Client: A leucine juts from a loop of my target, an M23 family metallopeptidase from Flavobacteriales, and my minibinder sits against it.

The target is: MKFTHNPLKTCKLRTAGLRSIAGAMFGMTRTNLDGSPRAHQGIDLATDEGYRLYAVENGQVVATAMGESGYGFTVTIKLNCPNKRELHGRYAFYAHLDRIDVRPGQIVKAGDQIGLSGDTGNAKGMDTVAEGGHLHFELRFKQVCGRGLADRFDPLPFVQLS

The starting binder is: ERKLDEPLNVDVARQPDGKLKAKVHFDDDTHNPPMEGDKVELDGTKLKFEVYEPDTKKDFEVRGDYVDGKLTNARVKIK

This is the structural model for those sequences.
């Protein structure tokens, strides 16, 4: 099954700035200093900064943050899609936004604009696709998650890739 | 000693006591706070520091070529 609406108008996995396309995928797809596998907590969808981001399902915004490092500017939506058992009651998490257009408590419908893509947090300076610009997108079982892959699941099956 | 196949982002800052500190993250790291680098030595473009990596729970010595906030040709050694 797919999301009711994609998080971006055009969804392609990021490649710039990664050793391979696998690094844009959820899982143990990156590398630690000692060469062991390192977690990537979601998927990276290539985009220039300043592009519209959309709610993937109906839901309620439960958190926003404007972090200076790491994820940067973020939006978390608790999904309310009773007919989609895999997604209902889970959380969609958007990172590296430049602008947040929603607030905690706000009810959204699939396709509502929630903000603009950006380069905040660890994405600083990644303004274009060629420079590694992307949306970092997660699906979560909890609003606040543990380290690495904890409390998360793979978003890729739900995204309609271009 | 191991060669890294990817660059690190390193922000080197001089502390009030004159010592250097570093904030370090992998170029592809999307959410973790920077790792804290200490025993920082910068000689021209040659940068060396020690860092604790939380995911592996190991201390590393790291060195490489430091240009425009990035460490390239990096080599790492477990301490």
């Amino acid at each position: 099954m797919k999301f009711t609406h994609n998080p971006l108008k055009t969804c392609k996995l990021r490649t710039a700035g990664l050793r391979s396309i696998a690094g844009a995928m959820f899982g143990m797809t990156r590398t630690n200093l000692d060469g062991s596998p390192r977690a990537h907590q979601g998927i990276d969808l290539a985009t220039d900064e300043g592009y519209r981001l959309y709610a993937v399902e109906n839901g309620q915004v439960v958190a926003t943050a404007m972090g200076e490092s790491g994820y940067g500017f973020t939006v978390t939506i608790k999904l309310n899609c009773p007919n989609k058992r895999e997604l209902h009651g889970r959380y969609a998490f958007y990172a590296h936004l430049d602008r947040i257009d929603v607030r905690p408590g706000q009810i959204v419908k699939a396709g509502d604009q929630i903000g603009l893509s950006g380069d905040t947090g660890n994405a600083k300076g990644m303004d274009t696709v060629a420079e590694g610009g992307h949306l970092h997108f997660e699906l979560r079982f909890k609003q606040v998650c543990g380290r690495g892959l904890a409390d998360r699941f793979d978003p890729l099956p739900f995204v309609q890739l271009s | 000693e191991r060669k890294l196949d990817e660059p690190l982002n390193v922000d080197v800052a001089r502390q009030p006591d004159g010592k250097l500190k570093a904030k370090v993250h992998f170029d592809d790291d999307t959410h973790n706070p920077p790792m804290e680098g200490d025993k920082v030595e910068l000689d021209g473009t040659k940068l060396k520091f020690e860092v604790y990596e939380p995911d592996t729970k190991k201390d590393f010595e790291v060195r490489g070529d430091y240009v425009d906030g990035k460490l390239t040709n990096a080599r790492v050694k477990i301490k």

Consultant: That leucine is the target's L33. Every structure and effect we discuss is predicted, with no binding measurements involved. Each mutant is compared with the baseline, the best design so far.

Client: With F60V/V76N, written F60->V/V76->N, does the binder become less sticky toward the target?

Consultant: Yes, it is predicted to be less sticky. Binder F60 rests against target L33 and D34, while valine reaches only L33. At binder position 76, a nonpolar contact with L33 becomes a hydrogen bond to its backbone, which apparently cannot repay the lost packing.

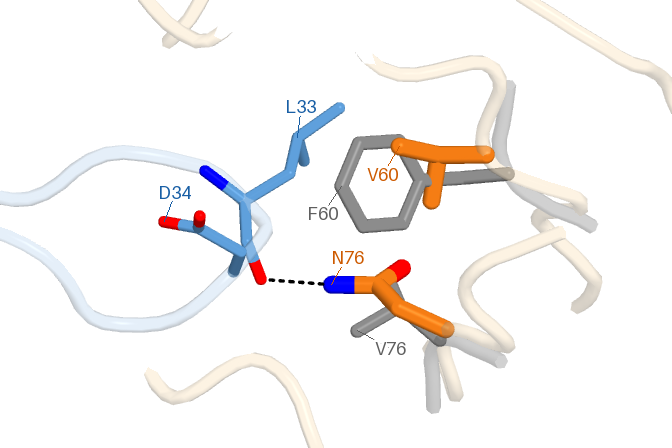
F60->V/V76->N beside target L33 and D34, with old side chains gray, new ones orange and target residues blue. The close-ups each come from a single predicted structure, whose polar contacts are dashed; the text goes by what most predictions agree on, which may be fewer bonds.

Client: Would you expect D5->S/T30->R to loosen the binder's hold?

Consultant: Yes, the modelled hold loosens. Serine reduces a salt bridge with target R19 to a hydrogen bond. Arginine fills space around target H96, N122 and H134 but brings positive charge near target R14. Either electrostatic cost could outweigh the added contact.

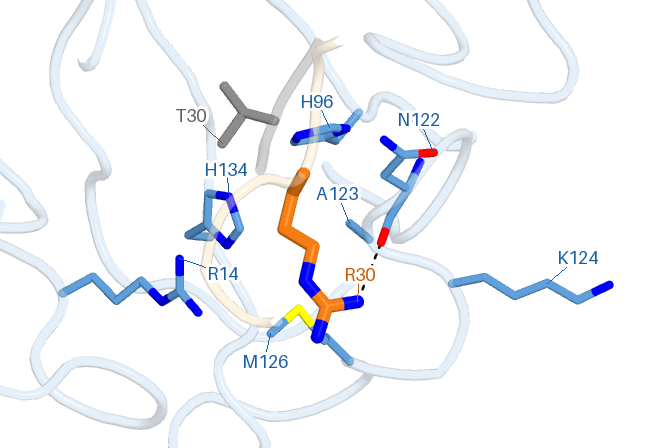
T30->R among target R14, H96, N122 and H134.

Client: Your verdict on D55->N: a help, a hindrance, or neither?

Consultant: Neither, really, in the predictions, so the baseline stays. A salt bridge to target R147 gives way to hydrogen bonds with target N32 and R147, seemingly an even trade.

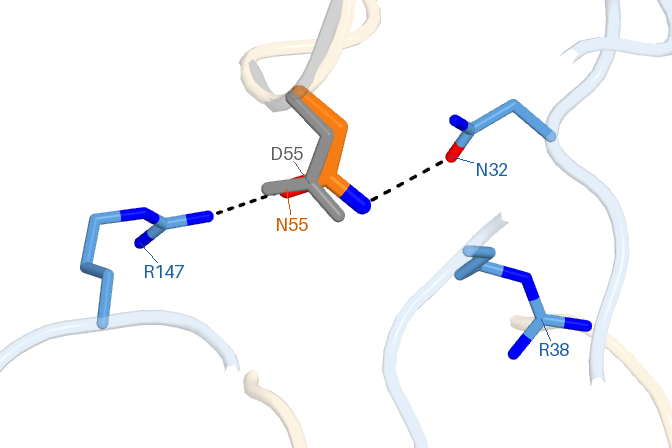
D55->N near target N32, R38 and R147.

Client: Is the R2->E/L4->I mutant less sticky?

Consultant: No, it is computed to be about equally sticky, and is not kept. Binder position 2 leaves target D34 and G35, and position 4 now only grazes target L33, suggesting that these contacts contribute little.

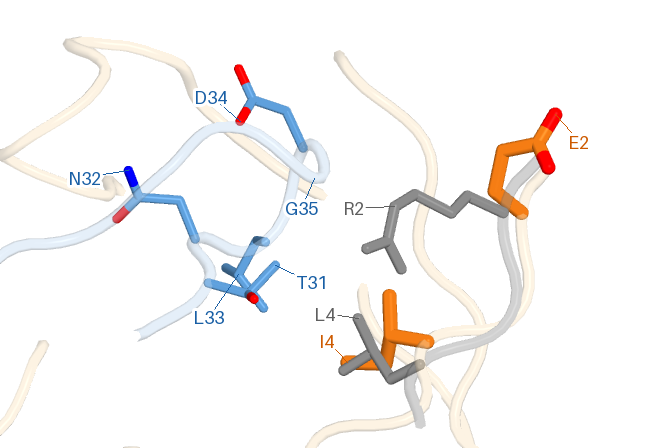
R2->E/L4->I beside target L33, D34 and G35.

Client: Would E6->R/H25->F/D55->R/F60->L loosen the hold?

Consultant: Yes, the predicted hold loosens greatly, and the binder cannot be placed reliably. Binder E6 and D55 pair with target R38 and R147 in the baseline, so arginines there plausibly repel, though no single mutation can be blamed.

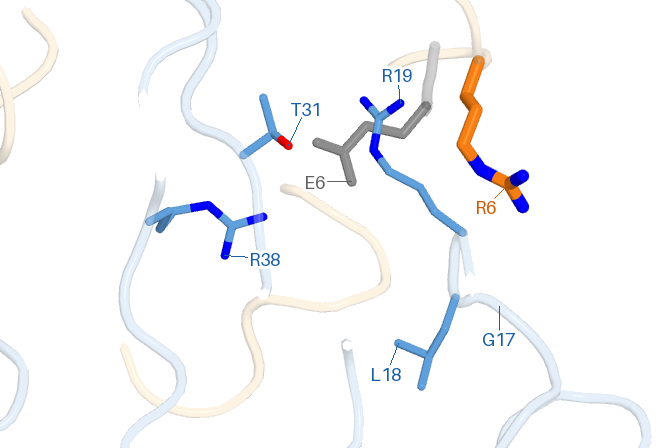
E6->R near target R19, T31 and R38.

Client: How would you judge E6->A/D29->N: help, hindrance, or neither?

Consultant: A large predicted hindrance, leaving no dependable binding arrangement. Alanine cannot keep the salt bridge to target R38. Binder D29 bonds to target N122 through its backbone, which asparagine could also do, so the contacts don't fully explain the drop.

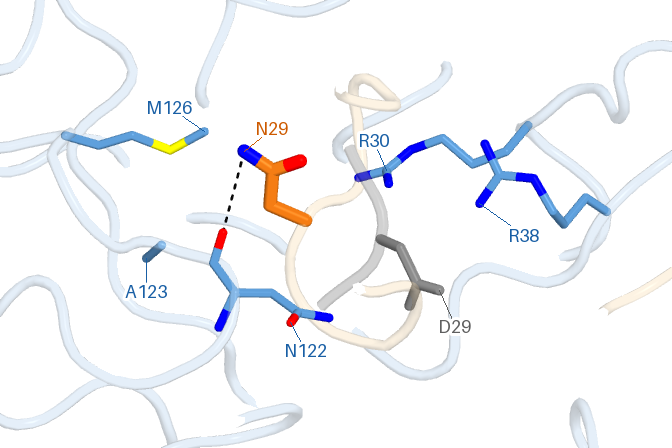
D29->N near target R30, R38 and N122.

Client: Does V12->I/A13->S make the binder less sticky?

Consultant: No, expected stickiness is about the same, and the baseline stands. Both positions lie on the binder's first strand, without lasting target contact before or after.

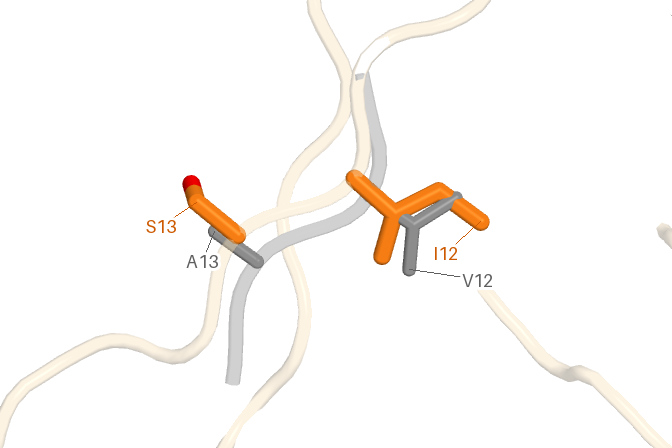
V12->I/A13->S, with no target residue close enough to draw.

Client: Should I expect R2->L/E53->L to loosen the hold?

Consultant: Yes, it loosens in the model. Binder E53 hydrogen-bonds to the backbone of target L33 and leans on target N32; leucine keeps only the packing against L33. Binder position 2 also loses target G35. The missing hydrogen bond is a plausible cause, but is not isolated.

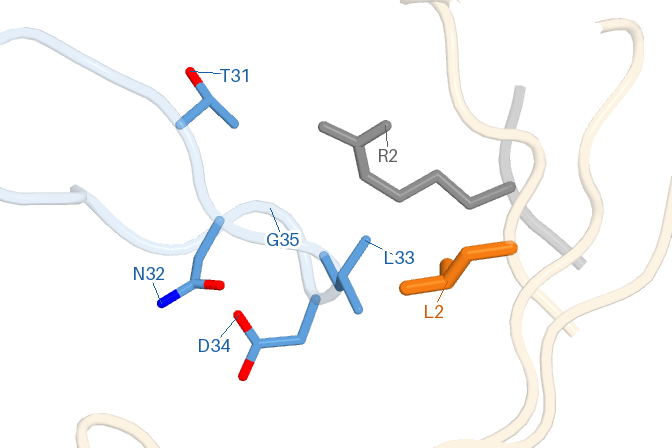
R2->L beside target L33, D34 and G35.

Client: Is H31->L a help, a hindrance, or neither?

Consultant: A severe hindrance, as predicted binding goes. Binder H31 hydrogen-bonds to target Q41 and lies against target Y71. With leucine, no trustworthy placement emerges. Its shape may fit this spot poorly, but that is an inference.

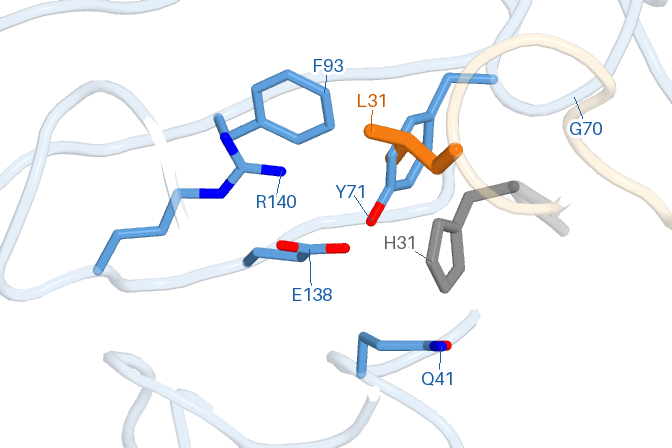
H31->L laid onto the earlier design's pose, near target Q41, Y71 and E138.

Client: With D28->E/T30->L, is the binder less sticky?

Consultant: Yes, predicted stickiness falls. Binder D28 forms salt bridges with target R30 and R38. The longer glutamate pairs with target R14 instead and approaches the target's negative D44. Leucine settles against target Y71 and H136, while binder H31 loses Y71. The bulkier pair may shift the loop unfavorably.

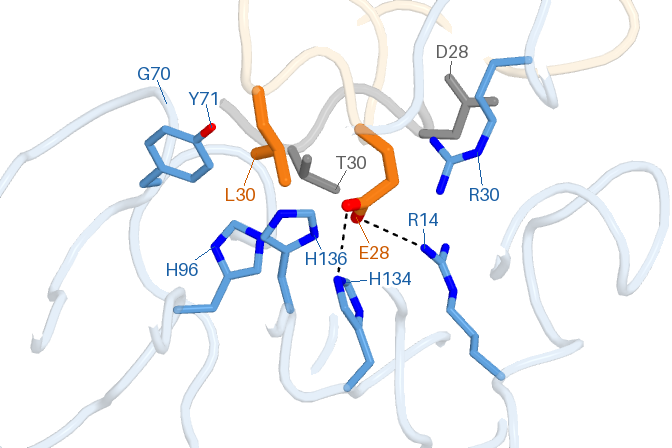
D28->E/T30->L among target R14, R30, Y71 and H136.

Client: Would F60->L alone loosen the hold?

Consultant: Yes, the computed hold loosens. Like valine earlier, leucine retains target L33 but loses target D34, even though binder K58 now presses against that aspartate. The broad aromatic ring seems to cover this loop better.

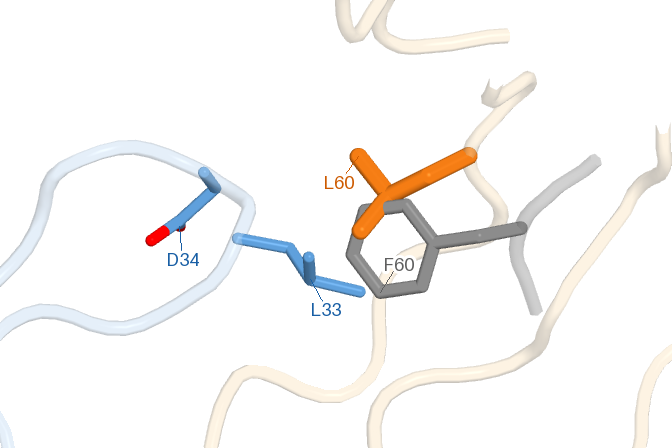
F60->L beside target L33 and D34.

Client: What is your verdict on D28->S/D29->V/N32->Y/E53->D?

Consultant: A major hindrance in the predictions. Serine gives up the salt bridges to target R30 and R38, and binder positions 29 and 32 lose their backbone bonds to target N122. The shorter aspartate no longer reaches target L33. Tyrosine meets target R147, apparently too little compensation.

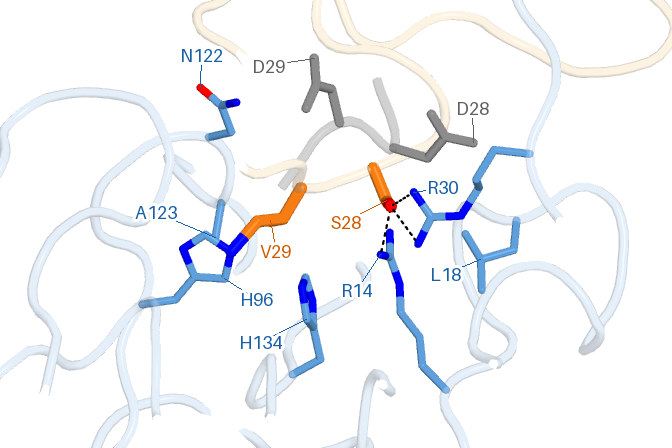
D28->S/D29->V near target R30 and N122.

Client: Does the binder become less sticky with H25->R/E53->W?

Consultant: No, it is predicted to be stickier, and this becomes the baseline. Arginine keeps contact with target N122 and adds a hydrogen bond to its backbone. Tryptophan bonds to target N32, covers L33 and removes a negative charge near target D34. Either mutation could supply the gain.

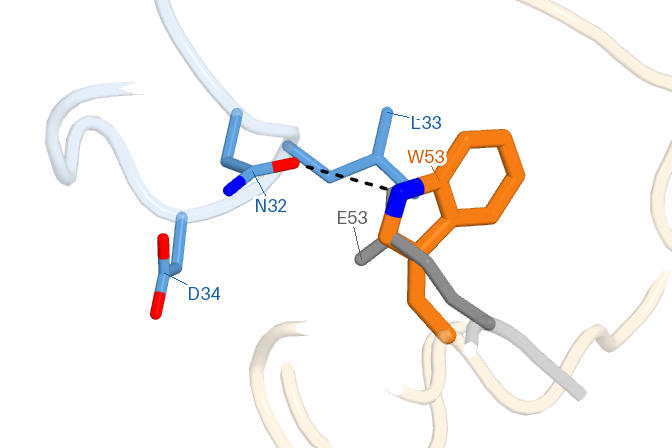
E53->W beside target N32, L33 and D34.

Client: Would you expect H31->I to loosen the hold?

Consultant: No, it tightens the modelled hold and is carried forward. Histidine's hydrogen bonds to target Q41 and H136 go, but isoleucine nestles against both and against Y71, while binder N32 picks up a bond to Q41. Isoleucine branches nearer the backbone than leucine, which may explain their contrast, although the baselines also differ.

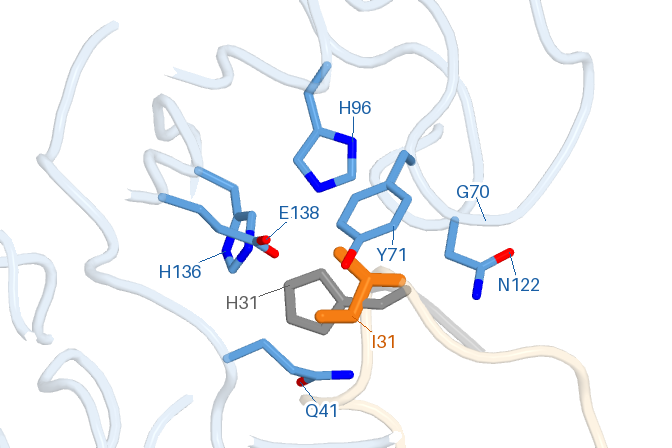
H31->I among target Q41, Y71 and H136.

Client: Does E6->Q help, hinder, or do neither?

Consultant: Neither, really, as computed, so it is not adopted here. Glutamine stays against target R19 but loses the salt bridge to target R38, which therefore looks dispensable in this baseline.

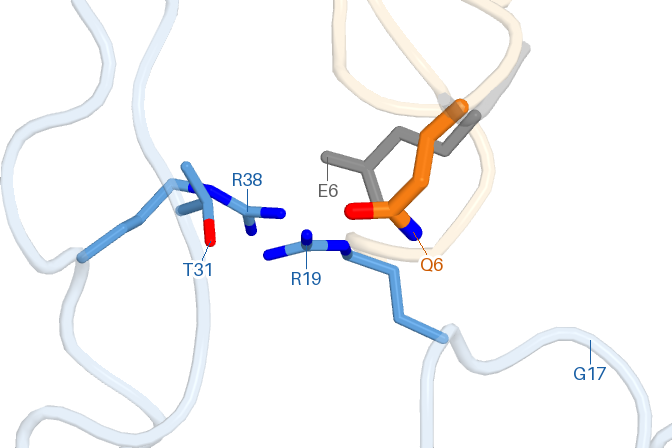
E6->Q near target R19, T31 and R38.

Client: Is the binder less sticky with E6->Q/N9->H/W53->E/D55->N?

Consultant: No, predicted stickiness rises, making this the baseline. Restored glutamate regains the backbone bond to target L33, and asparagine bonds to target N32 and R147. Glutamine only brushes target T31 and R38, and histidine makes no lasting contact. E6->Q and D55->N each change little alone, so the contacts leave the combined gain unexplained.

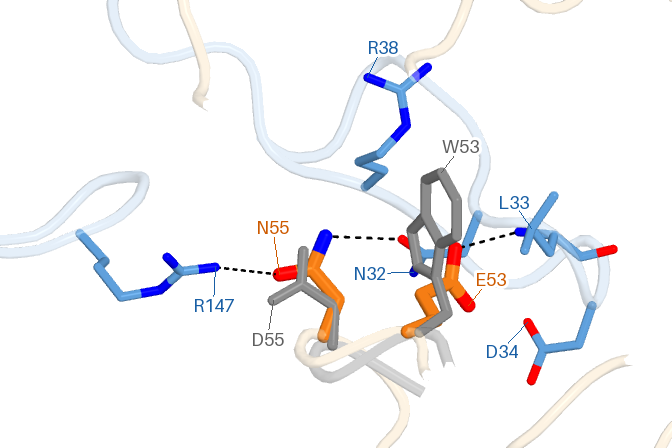
W53->E/D55->N near target N32, L33, D34 and R147.

Client: Would I31->V/E53->H loosen the hold?

Consultant: Yes, it is expected to loosen. Valine touches the same target residues as isoleucine, Q41, Y71 and H136, with less bulk. Histidine stays against target N32 and L33 but lacks glutamate's bond to the L33 backbone. Either loss could matter.

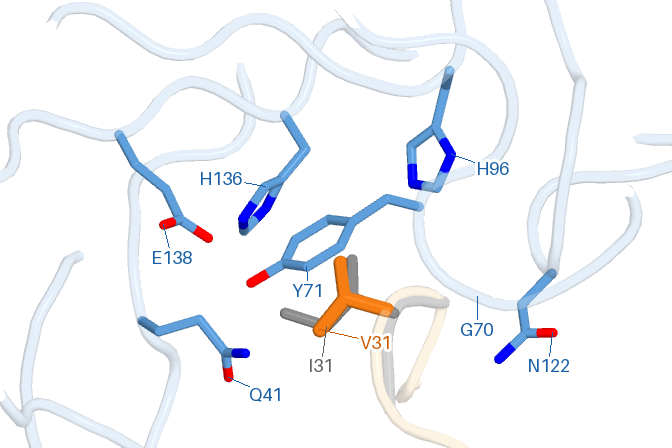
I31->V among target Q41, Y71 and H136.

Client: Which design comes out best overall?

Consultant: The one carrying E6->Q/N9->H/H25->R/H31->I/D55->N. It is predicted to bind far better than the start, with a confidently modelled interface.

Its sequence is: ERKLDQPLHVDVARQPDGKLKAKVRFDDDTINPPMEGDKVELDGTKLKFEVYEPNTKKDFEVRGDYVDGKLTNARVKIK

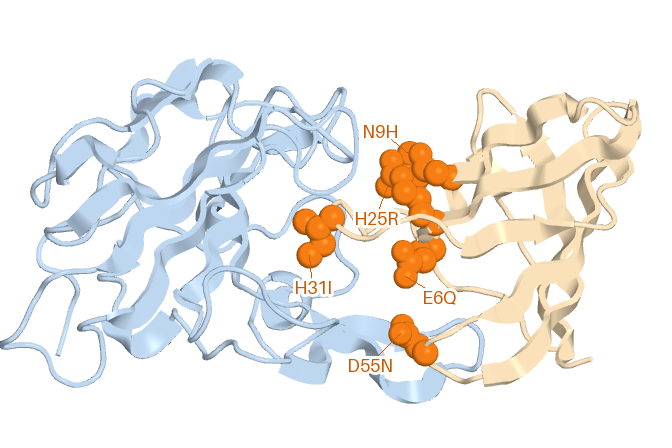
The final complex, with the target pale blue, the binder pale orange and side chains that differ from the start as orange spheres.

Client: So what does this target want from a binder?

Consultant: The predictions favor surrounding target L33 with nonpolar side chains, including binder F26, V76 and especially the aromatic F60. Nearby, binder position 53 does best with glutamate or tryptophan, each hydrogen-bonding to the target, and position 55 accepts aspartate or asparagine facing target R147.

Elsewhere, they favor a short acid at binder position 28 against target R30 and R38, a small threonine at 30, and isoleucine at 31 against target Q41, Y71 and H136. The better designs also have binder R25 reaching target N122 and binder D5 paired with target R19.

They argue against leucine at binder positions 31 or 60. Less certainly, since those mutations come in combinations, they disfavor arginines facing the target's own arginines, extra bulk at binder positions 28 and 30, and side chains at 53 that make no hydrogen bond to the target.